Nanobody substitutions against the DRBM domain of bovine protein kinase activator A

The starting design is a 120-residue nanobody (VHH) with no reliably predicted position on its target, the DRBM domain of interferon-inducible double-stranded RNA-dependent protein kinase activator A from Bos taurus. All structures and changes in binding described here are computed, not measured.

Target sequence: NPIGSLQELAIHHGWRLPEYTLSQEGGPAHKREYTTICRLESFMETGKGASKKQAKRNAAEKFLAKFSN

Starting design: QLQLQESGPGLVKPSETLSLTCTVSGGSIISLFYYWGWIRQPPGKGLEWIGHILFNGQAKYNPSLENRVTISVDTSKNQFSLKLSSVTAADTAVYYCARLYYKNLEIDHRGQGTLVTVSS

A model of the two together, with the target as the first chain:
Amino acid sequence: NPIGSLQELAIHHGWRLPEYTLSQEGGPAHKREYTTICRLESFMETGKGASKKQAKRNAAEKFLAKFSN
Amino acid sequence: QLQLQESGPGLVKPSETLSLTCTVSGGSIISLFYYWGWIRQPPGKGLEWIGHILFNGQAKYNPSLENRVTISVDTSKNQFSLKLSSVTAADTAVYYCARLYYKNLEIDHRGQGTLVTVSS
């Protein structure tokens, strides 16, 4: 659960919780694509998915991967 | 492979500031999962934690040193540093930089250490 993992990380460091914003929504009904921006501190990442929930999850996962090394 | 290497003067005069830099190679200092820390070992004594810093500048210090210590990070150079002011002979030690896991502060990588002697 990358959304939960990112929240726990933010809490551990004493930061405000991550903020998610739907930035784009489009495509035909059988191929909907959502883009969500995840912001935490001064950093951001985007995620895309076939649902709002999946786009949010993908944004959080990409955020975590960016900083895991 | 991730490597940490200390650099800086090995001799510092009493009352002056000890200044060391740790260069991180084979990995990025920008991490949410690791702190970058300084520890030291005075001759014949155990290891003493000095402090650690997250890449965004958030730092924690050993309370016994916190009024004299500053740890800084420079993400553009992949480096972090130690300044310890108003040194005395008691600050003579081998100084190590280290990477610490954020949850439990375990050291998973450490430099080879550099001896700093405080002497007239």
């Amino acid at each position: 659960n990358p959304i939960g993992s990112l929240q726990e990380l933010a809490i551990h460091h004493g930061w405000r919780l991550p903020e998610y914003t739907l930035s784009q929504e489009g495509g035909p009904a059988h191929k909907r694509e959502y883009t969500t921006i995840c912001r935490l501190e001064s950093f951001m990442e985007t995620g895309k998915g076939a649902s709002k929930k999946q786009a949010k999850r993908n944004a959080a996962e990409k955020f975590l991967a960016k900083f895991s090394n | 492979q991730l490597q940490l290497q200390e650099s800086g003067p090995g001799l510092v005069k009493p009352s002056e500031t000890l200044s060391l830099t740790c260069t991180v190679s084979g990995g990025s200092i920008i991490s949410l999962f690791y702190y970058w820390g300084w520890i030291r070992q005075p001759p014949g004594k155990g290891l003493e934690w000095i402090g650690h810093i997250l890449f965004n500048g958030q730092a924690k210090y050993n309370p016994s040193l916190e009024n004299r210590v500053t740890i800084s990070v420079d993400t553009s150079k992949n480096q972090f540093s130690l300044k310890l002011s108003s040194v005395t002979a008691a600050d003579t030690a081998v100084y190590y930089c280290a990477r610490l896991y954020y949850k439990n502060l375990e050291i998973d990588h450490r430099g080879q250490g550099t001896l700093v002697t405080v002497s007239s």

Numbering is sequential along each chain and follows no antibody scheme. Each trial alters the reference, meaning the best design so far, and is compared with it.

Trial 1 makes p.Ile30Val in CDR1, and computed binding is about the same. Shortening this branched hydrophobic side chain by one carbon leaves the nanobody's placement uncertain, and the starting design remains the reference.

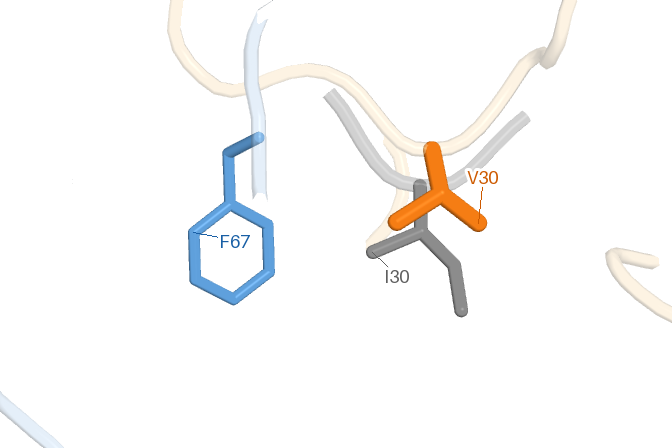
The p.Ile30Val site with target Phe67, showing the old side chain in gray, the new one in orange and the target in blue. Each close-up shows one of several predicted models, with close polar atoms joined by dashes; the description keeps to bonds found in a majority of the models.

Trial 2 pairs p.Ser28Tyr in CDR1 with p.Asn56Leu in CDR2, and the predicted effect is roughly neutral. Two small polar residues become more hydrophobic without a clear interface emerging. Neither substitution is kept.

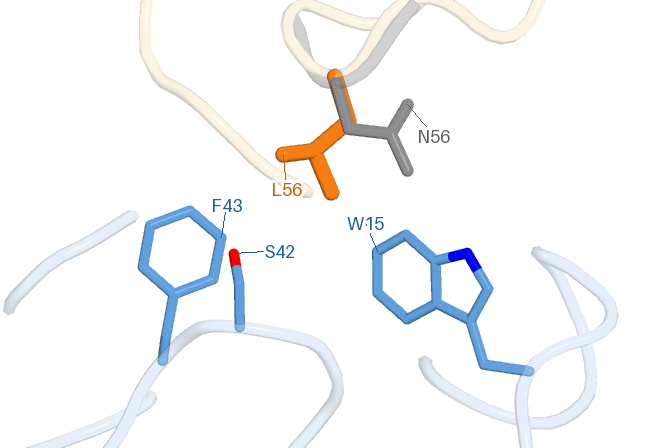
The p.Asn56Leu site with target Trp15, Ser42 and Phe43.

With p.Leu32Glu in CDR1 and p.Tyr102Leu in CDR3, the trial 3 design is predicted to bind more weakly. It gains a charge and loses an aromatic ring, but there are no trustworthy contacts to explain the decline.

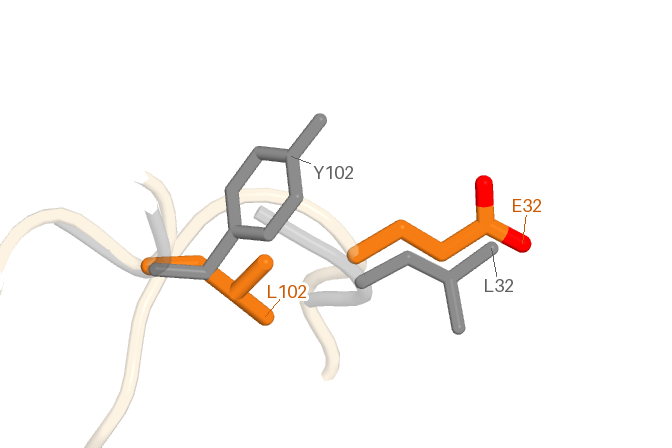
The p.Leu32Glu and p.Tyr102Leu sites, with the reference overlaid on the variant's pose and no target residue close enough to draw.

Trial 4 combines p.Leu32Tyr in CDR1 with p.Phe55Met and p.Asn56Ile in CDR2, and computed binding goes down. The placement is still unresolved, and the three effects cannot be separated.

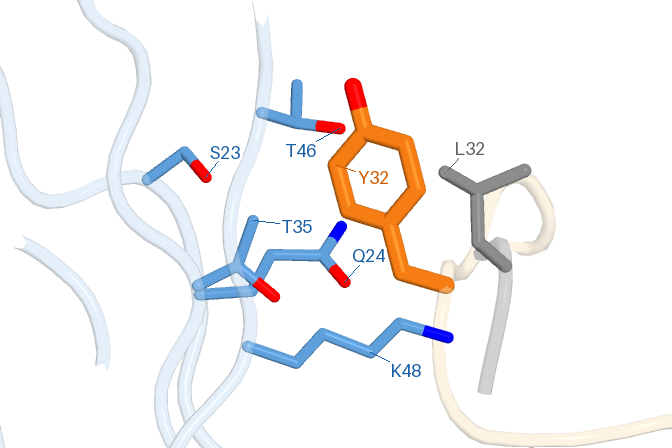
The p.Leu32Tyr site with target Ser23, Gln24, Thr35, Thr46 and Lys48, the reference overlaid on the variant's pose.

For p.Leu54Asn and p.Gln58Ser in trial 5, the predicted effect is negative. CDR2 loses a hydrophobic side chain and has a polar one shortened, though neither design docks reliably enough to show why that matters.

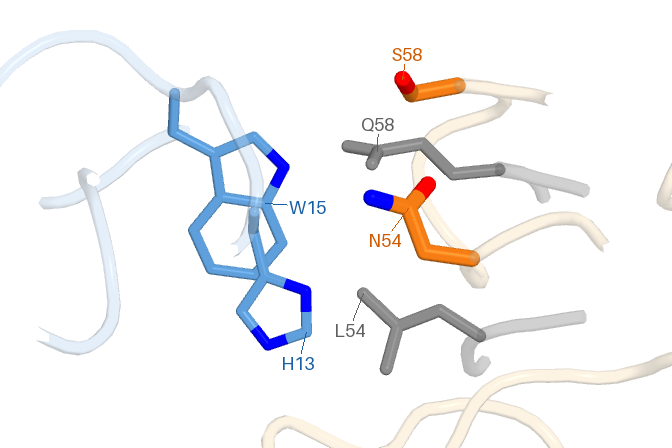
The p.Leu54Asn and p.Gln58Ser sites with target His13 and Trp15.

Trial 6 makes p.Tyr102Leu alone, and computed binding falls. This suggests that the tyrosine's ring or hydroxyl is useful in CDR3, although no partner can be identified. The starting design is still the reference.

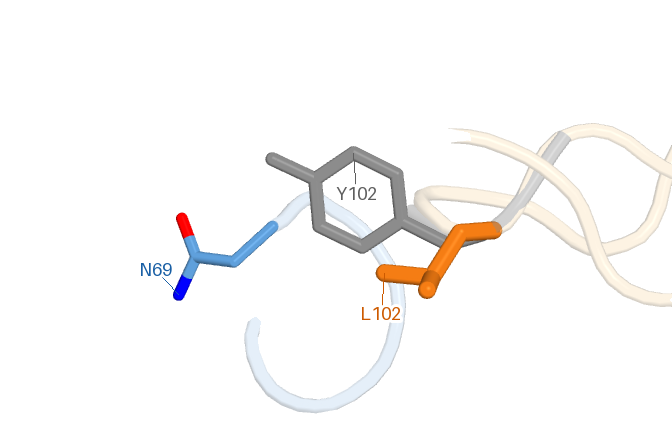
The p.Tyr102Leu site with target Asn69, the reference overlaid on the variant's pose.

Trial 7 introduces p.Ile30Asn and p.Ser31Asn in CDR1, and the design is predicted to bind far more tightly. It now takes a well-defined position on the target. Binder Asn31 rests against target Ser68, while Asn30 only grazes target Lys66, Phe67 and Ser68. These contacts seem too modest for so large a gain, so the pair may help the loop adopt a shape that presents neighbouring Leu32 and Phe33 to the target. Neither substitution can be credited alone, and both enter the new reference.

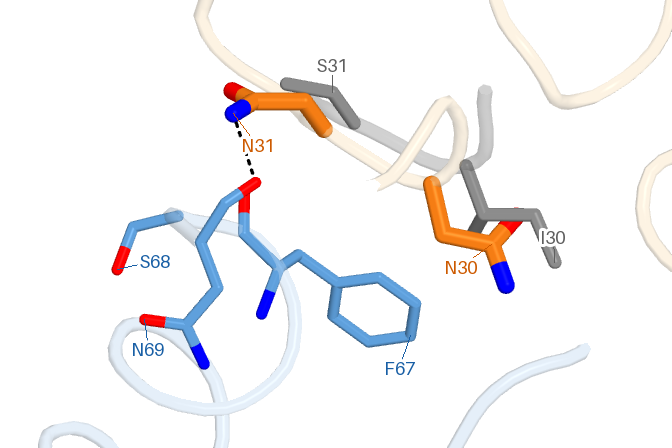
The p.Ser31Asn and p.Ile30Asn sites with target Phe67, Ser68 and Asn69.

In trial 8, p.Leu32Asp and p.Tyr102Trp have a strongly negative predicted effect. In the reference, binder Leu32 nestles among target Leu9, Trp15, Phe63 and Phe67, and its backbone hydrogen-bonds to target His13 and the Phe67 backbone. Binder Tyr102 lies against target Leu9, His12 and His13, with a backbone hydrogen bond to His12. The variant has no dependable placement. Burying a carboxylate in a hydrophobic pocket is a likely cost, though the bulkier tryptophan may contribute.

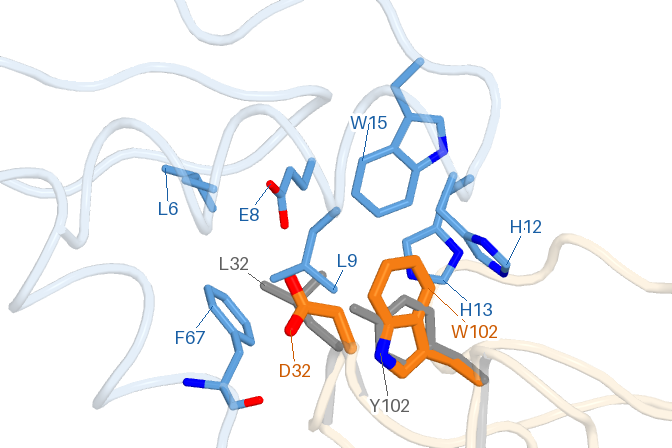
The p.Leu32Asp and p.Tyr102Trp sites overlaid on the reference pose, with target residues including Leu9, His12, His13, Trp15 and Phe67.

Trial 9 makes p.Phe33Trp in CDR1, and computed binding goes up. Binder Phe33 lies against target Leu9 and Ser68. Tryptophan keeps both contacts and adds a hydrogen bond to Ser68. Its indole offers a donor that a phenyl ring lacks, which plausibly suits this boundary between hydrophobic and polar surface. The variant becomes the reference.

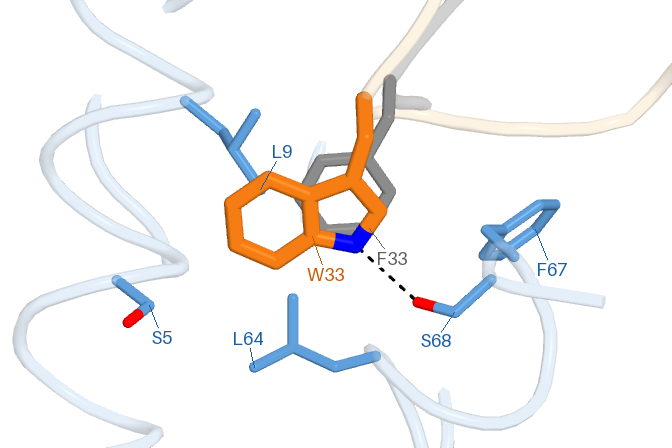
The p.Phe33Trp site with target Ser5, Leu9, Leu64, Phe67 and Ser68.

Carrying p.Leu32Ile and p.Gln58Arg, the trial 10 design is predicted to bind much more weakly. Binder Ile32 keeps the backbone hydrogen bonds but no longer reaches target Phe63. Binder Gln58 hydrogen-bonds to target Trp15 and the His13 backbone, whereas Arg58 retains only the latter bond. Hydrogen bonds to target His12 from binder Tyr35 and the Tyr102 backbone also disappear. The decline probably reflects these scattered losses, and the reference stands.

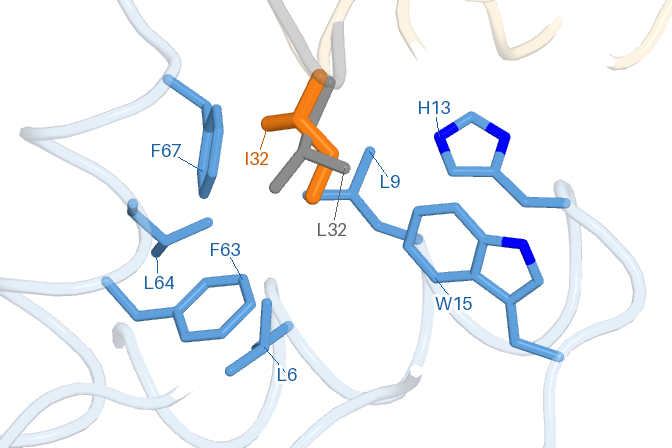
The p.Leu32Ile site with target Leu6, Leu9, His13, Trp15, Phe63, Leu64 and Phe67.

Trial 11 brings p.Asn30Arg and p.Asn56Phe, and computed binding drops sharply. Binder position 30 stays marginal, just brushing target Phe67. Phe56 lies against target Trp15 and Phe43, where Asn56 only skims Trp15. However, the backbone hydrogen bond between binder Ser28 and target Asn69 is lost, as are the bonds from binder Trp33 to target Ser68 and from binder Tyr35 to target His12. The added packing apparently cannot make up for them, and the pair is dropped.

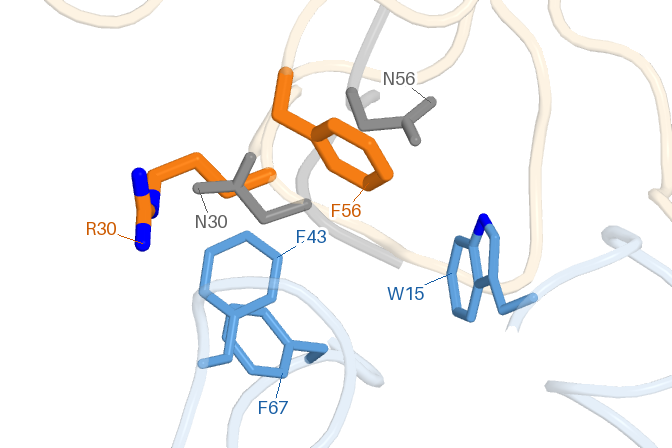
The p.Asn56Phe and p.Asn30Arg sites with target Trp15, Phe43 and Phe67.

Trial 12 combines p.Leu32Ile, p.Asn56Asp and p.Gln58Arg, and the predicted effect is positive. Binder Asp56 turns a glancing contact with target Trp15 into packing and a hydrogen bond. Arg58 gives up the glutamine's hydrogen bonds, lying along Trp15 and forming a salt bridge with target Glu41. Ile32 keeps the leucine's contacts and also reaches target Leu64. Elsewhere, binder Phe55 meets Trp15, the hydrogen bond from binder Tyr35 to target His12 moves to that residue's backbone, and binder Tyr102 trades its backbone bond to His12 for a bond to target Glu8.

This design differs from that of trial 10 only by Asp56, so the aspartate accounts for the reversal in this background. It may accept a hydrogen bond from the target's indole while its charge helps orient nearby Arg58. Whether Ile32 and Arg58 each help is unresolved. All three pass into the reference.

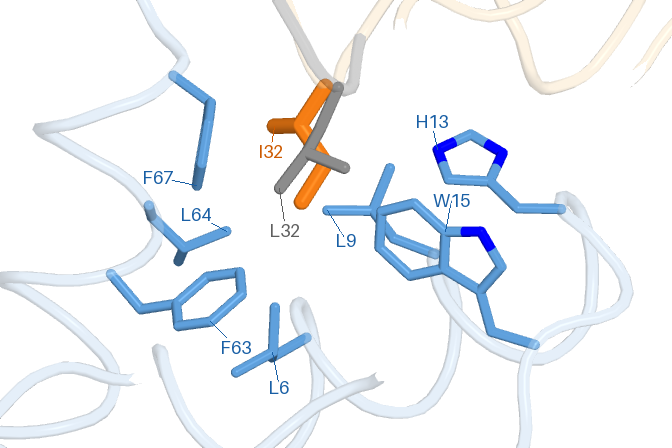
The p.Leu32Ile site among target Leu6, Leu9, His13, Trp15, Phe63, Leu64 and Phe67.

After p.Leu54Lys in trial 13, the nanobody is predicted to bind far more weakly. Binder Leu54 sits against target His13 and Trp15, while the lysine variant cannot be placed with confidence. A charged amine is probably hard to accommodate where leucine covers these rings, and leucine stays.

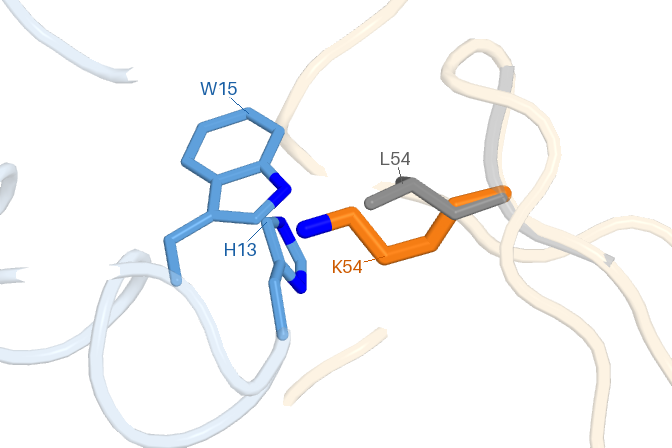
The p.Leu54Lys site overlaid on the reference pose, with target His13 and Trp15.

Trial 14 makes p.Asn30Arg, p.Asn31Ser and p.Ile32Leu, and computed binding goes down steeply. Binder Arg30 and Ser31 both hydrogen-bond to the backbone of target Ser68, in place of the bond from Asn31 to the target Asn69 backbone. Leu32 loses target Phe63, Leu64 and the backbone bond with Phe67. Binder Trp33 gains packing against target Phe67 and Asn69 but loses its bond to Ser68. Binder Ser28 stops leaning on Asn69, and Tyr102 loses its bond to target Glu8. Since leucine fits the pocket in earlier references, a shift of the whole loop is a likelier explanation than leucine alone. The reference is unchanged.

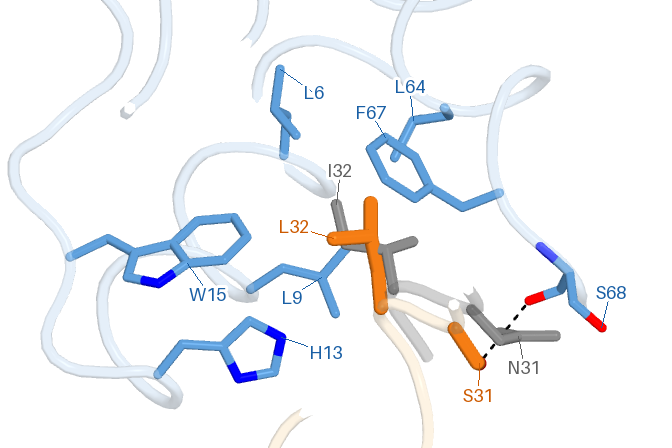
The p.Ile32Leu and p.Asn31Ser sites with target residues including Leu9, Trp15, Leu64, Phe67 and Ser68.

For p.Trp33Phe and p.Asp56Leu in trial 15, the predicted effect is strongly negative. In the reference, binder Trp33 contacts target Leu9 and Leu64 and hydrogen-bonds to Ser68, while Asp56 hydrogen-bonds to target Trp15. Neither new side chain can form such bonds, which may be why the placement becomes uncertain. Their shares of the loss are unknown, and neither is kept.

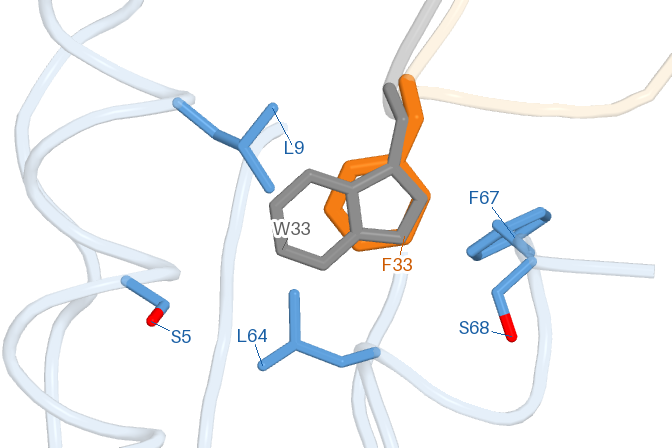
The p.Trp33Phe site with target Ser5, Leu9, Leu64, Phe67 and Ser68.

Trial 16 introduces p.Ser28Met, p.Tyr35Trp and p.Tyr102Arg, and the design is predicted to bind much more weakly. In the reference, binder Ser28 pairs backbones with target Asn69, Tyr35 hydrogen-bonds to target His13 and the His12 backbone, and Tyr102 bonds to target Glu8 while covering Leu9, His12 and His13. The variant has no reliable placement. Replacing both tyrosines may spoil the fit along this helix, but no single substitution can be blamed.

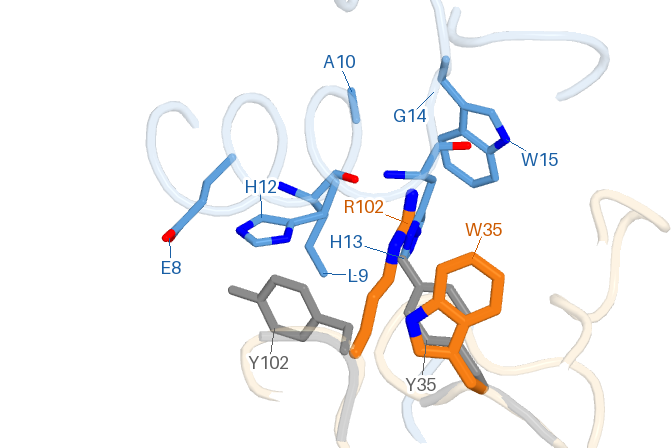
The p.Tyr102Arg and p.Tyr35Trp sites overlaid on the reference pose, with target residues including Glu8, Leu9, His12 and His13.

The best design overall comes from trial 12 and is predicted to bind far more tightly than the starting design, with a confidently modelled interface. It carries p.Ile30Asn, p.Ser31Asn, p.Leu32Ile, p.Phe33Trp, p.Asn56Asp and p.Gln58Arg.

Final design: QLQLQESGPGLVKPSETLSLTCTVSGGSINNIWYYWGWIRQPPGKGLEWIGHILFDGRAKYNPSLENRVTISVDTSKNQFSLKLSSVTAADTAVYYCARLYYKNLEIDHRGQGTLVTVSS

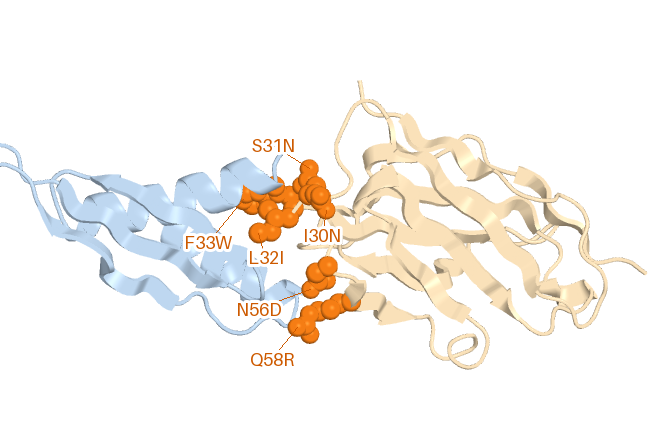
The whole final complex, with the target in pale blue, the binder in pale orange and side chains that differ from the start as orange spheres.

The predictions favor a hydrophobic centre ringed by polar contacts. Binder position 32 suits an aliphatic side chain, isoleucine in the best design, in the pocket of target Leu9, Trp15, Phe63, Leu64 and Phe67. Beside it, tryptophan at 33 both packs and hydrogen-bonds to target Ser68. Asparagines at 30 and 31 are favored as a pair, with binder Asn31 and Ser28 holding target Asn69.

Around target Trp15, the predictions favor hydrophobic Leu54 and Phe55 in CDR2, an acceptor such as Asp56, and, alongside that aspartate, Arg58 reaching target Glu41. Binder Tyr35 and Tyr102 supply rings and hydroxyls to the helix bearing target His12 and His13, and binder Lys103 forms a salt bridge with target Glu8.

The predictions argue against lysine at 54 and leucine at 102, each tested alone. Combined substitutions also caution, less directly, against acidic residues at 32, arginine at 30, hydrophobic residues at 56, replacing the tyrosines at 35 and 102, and pairing Ile32 with Arg58 without Asp56.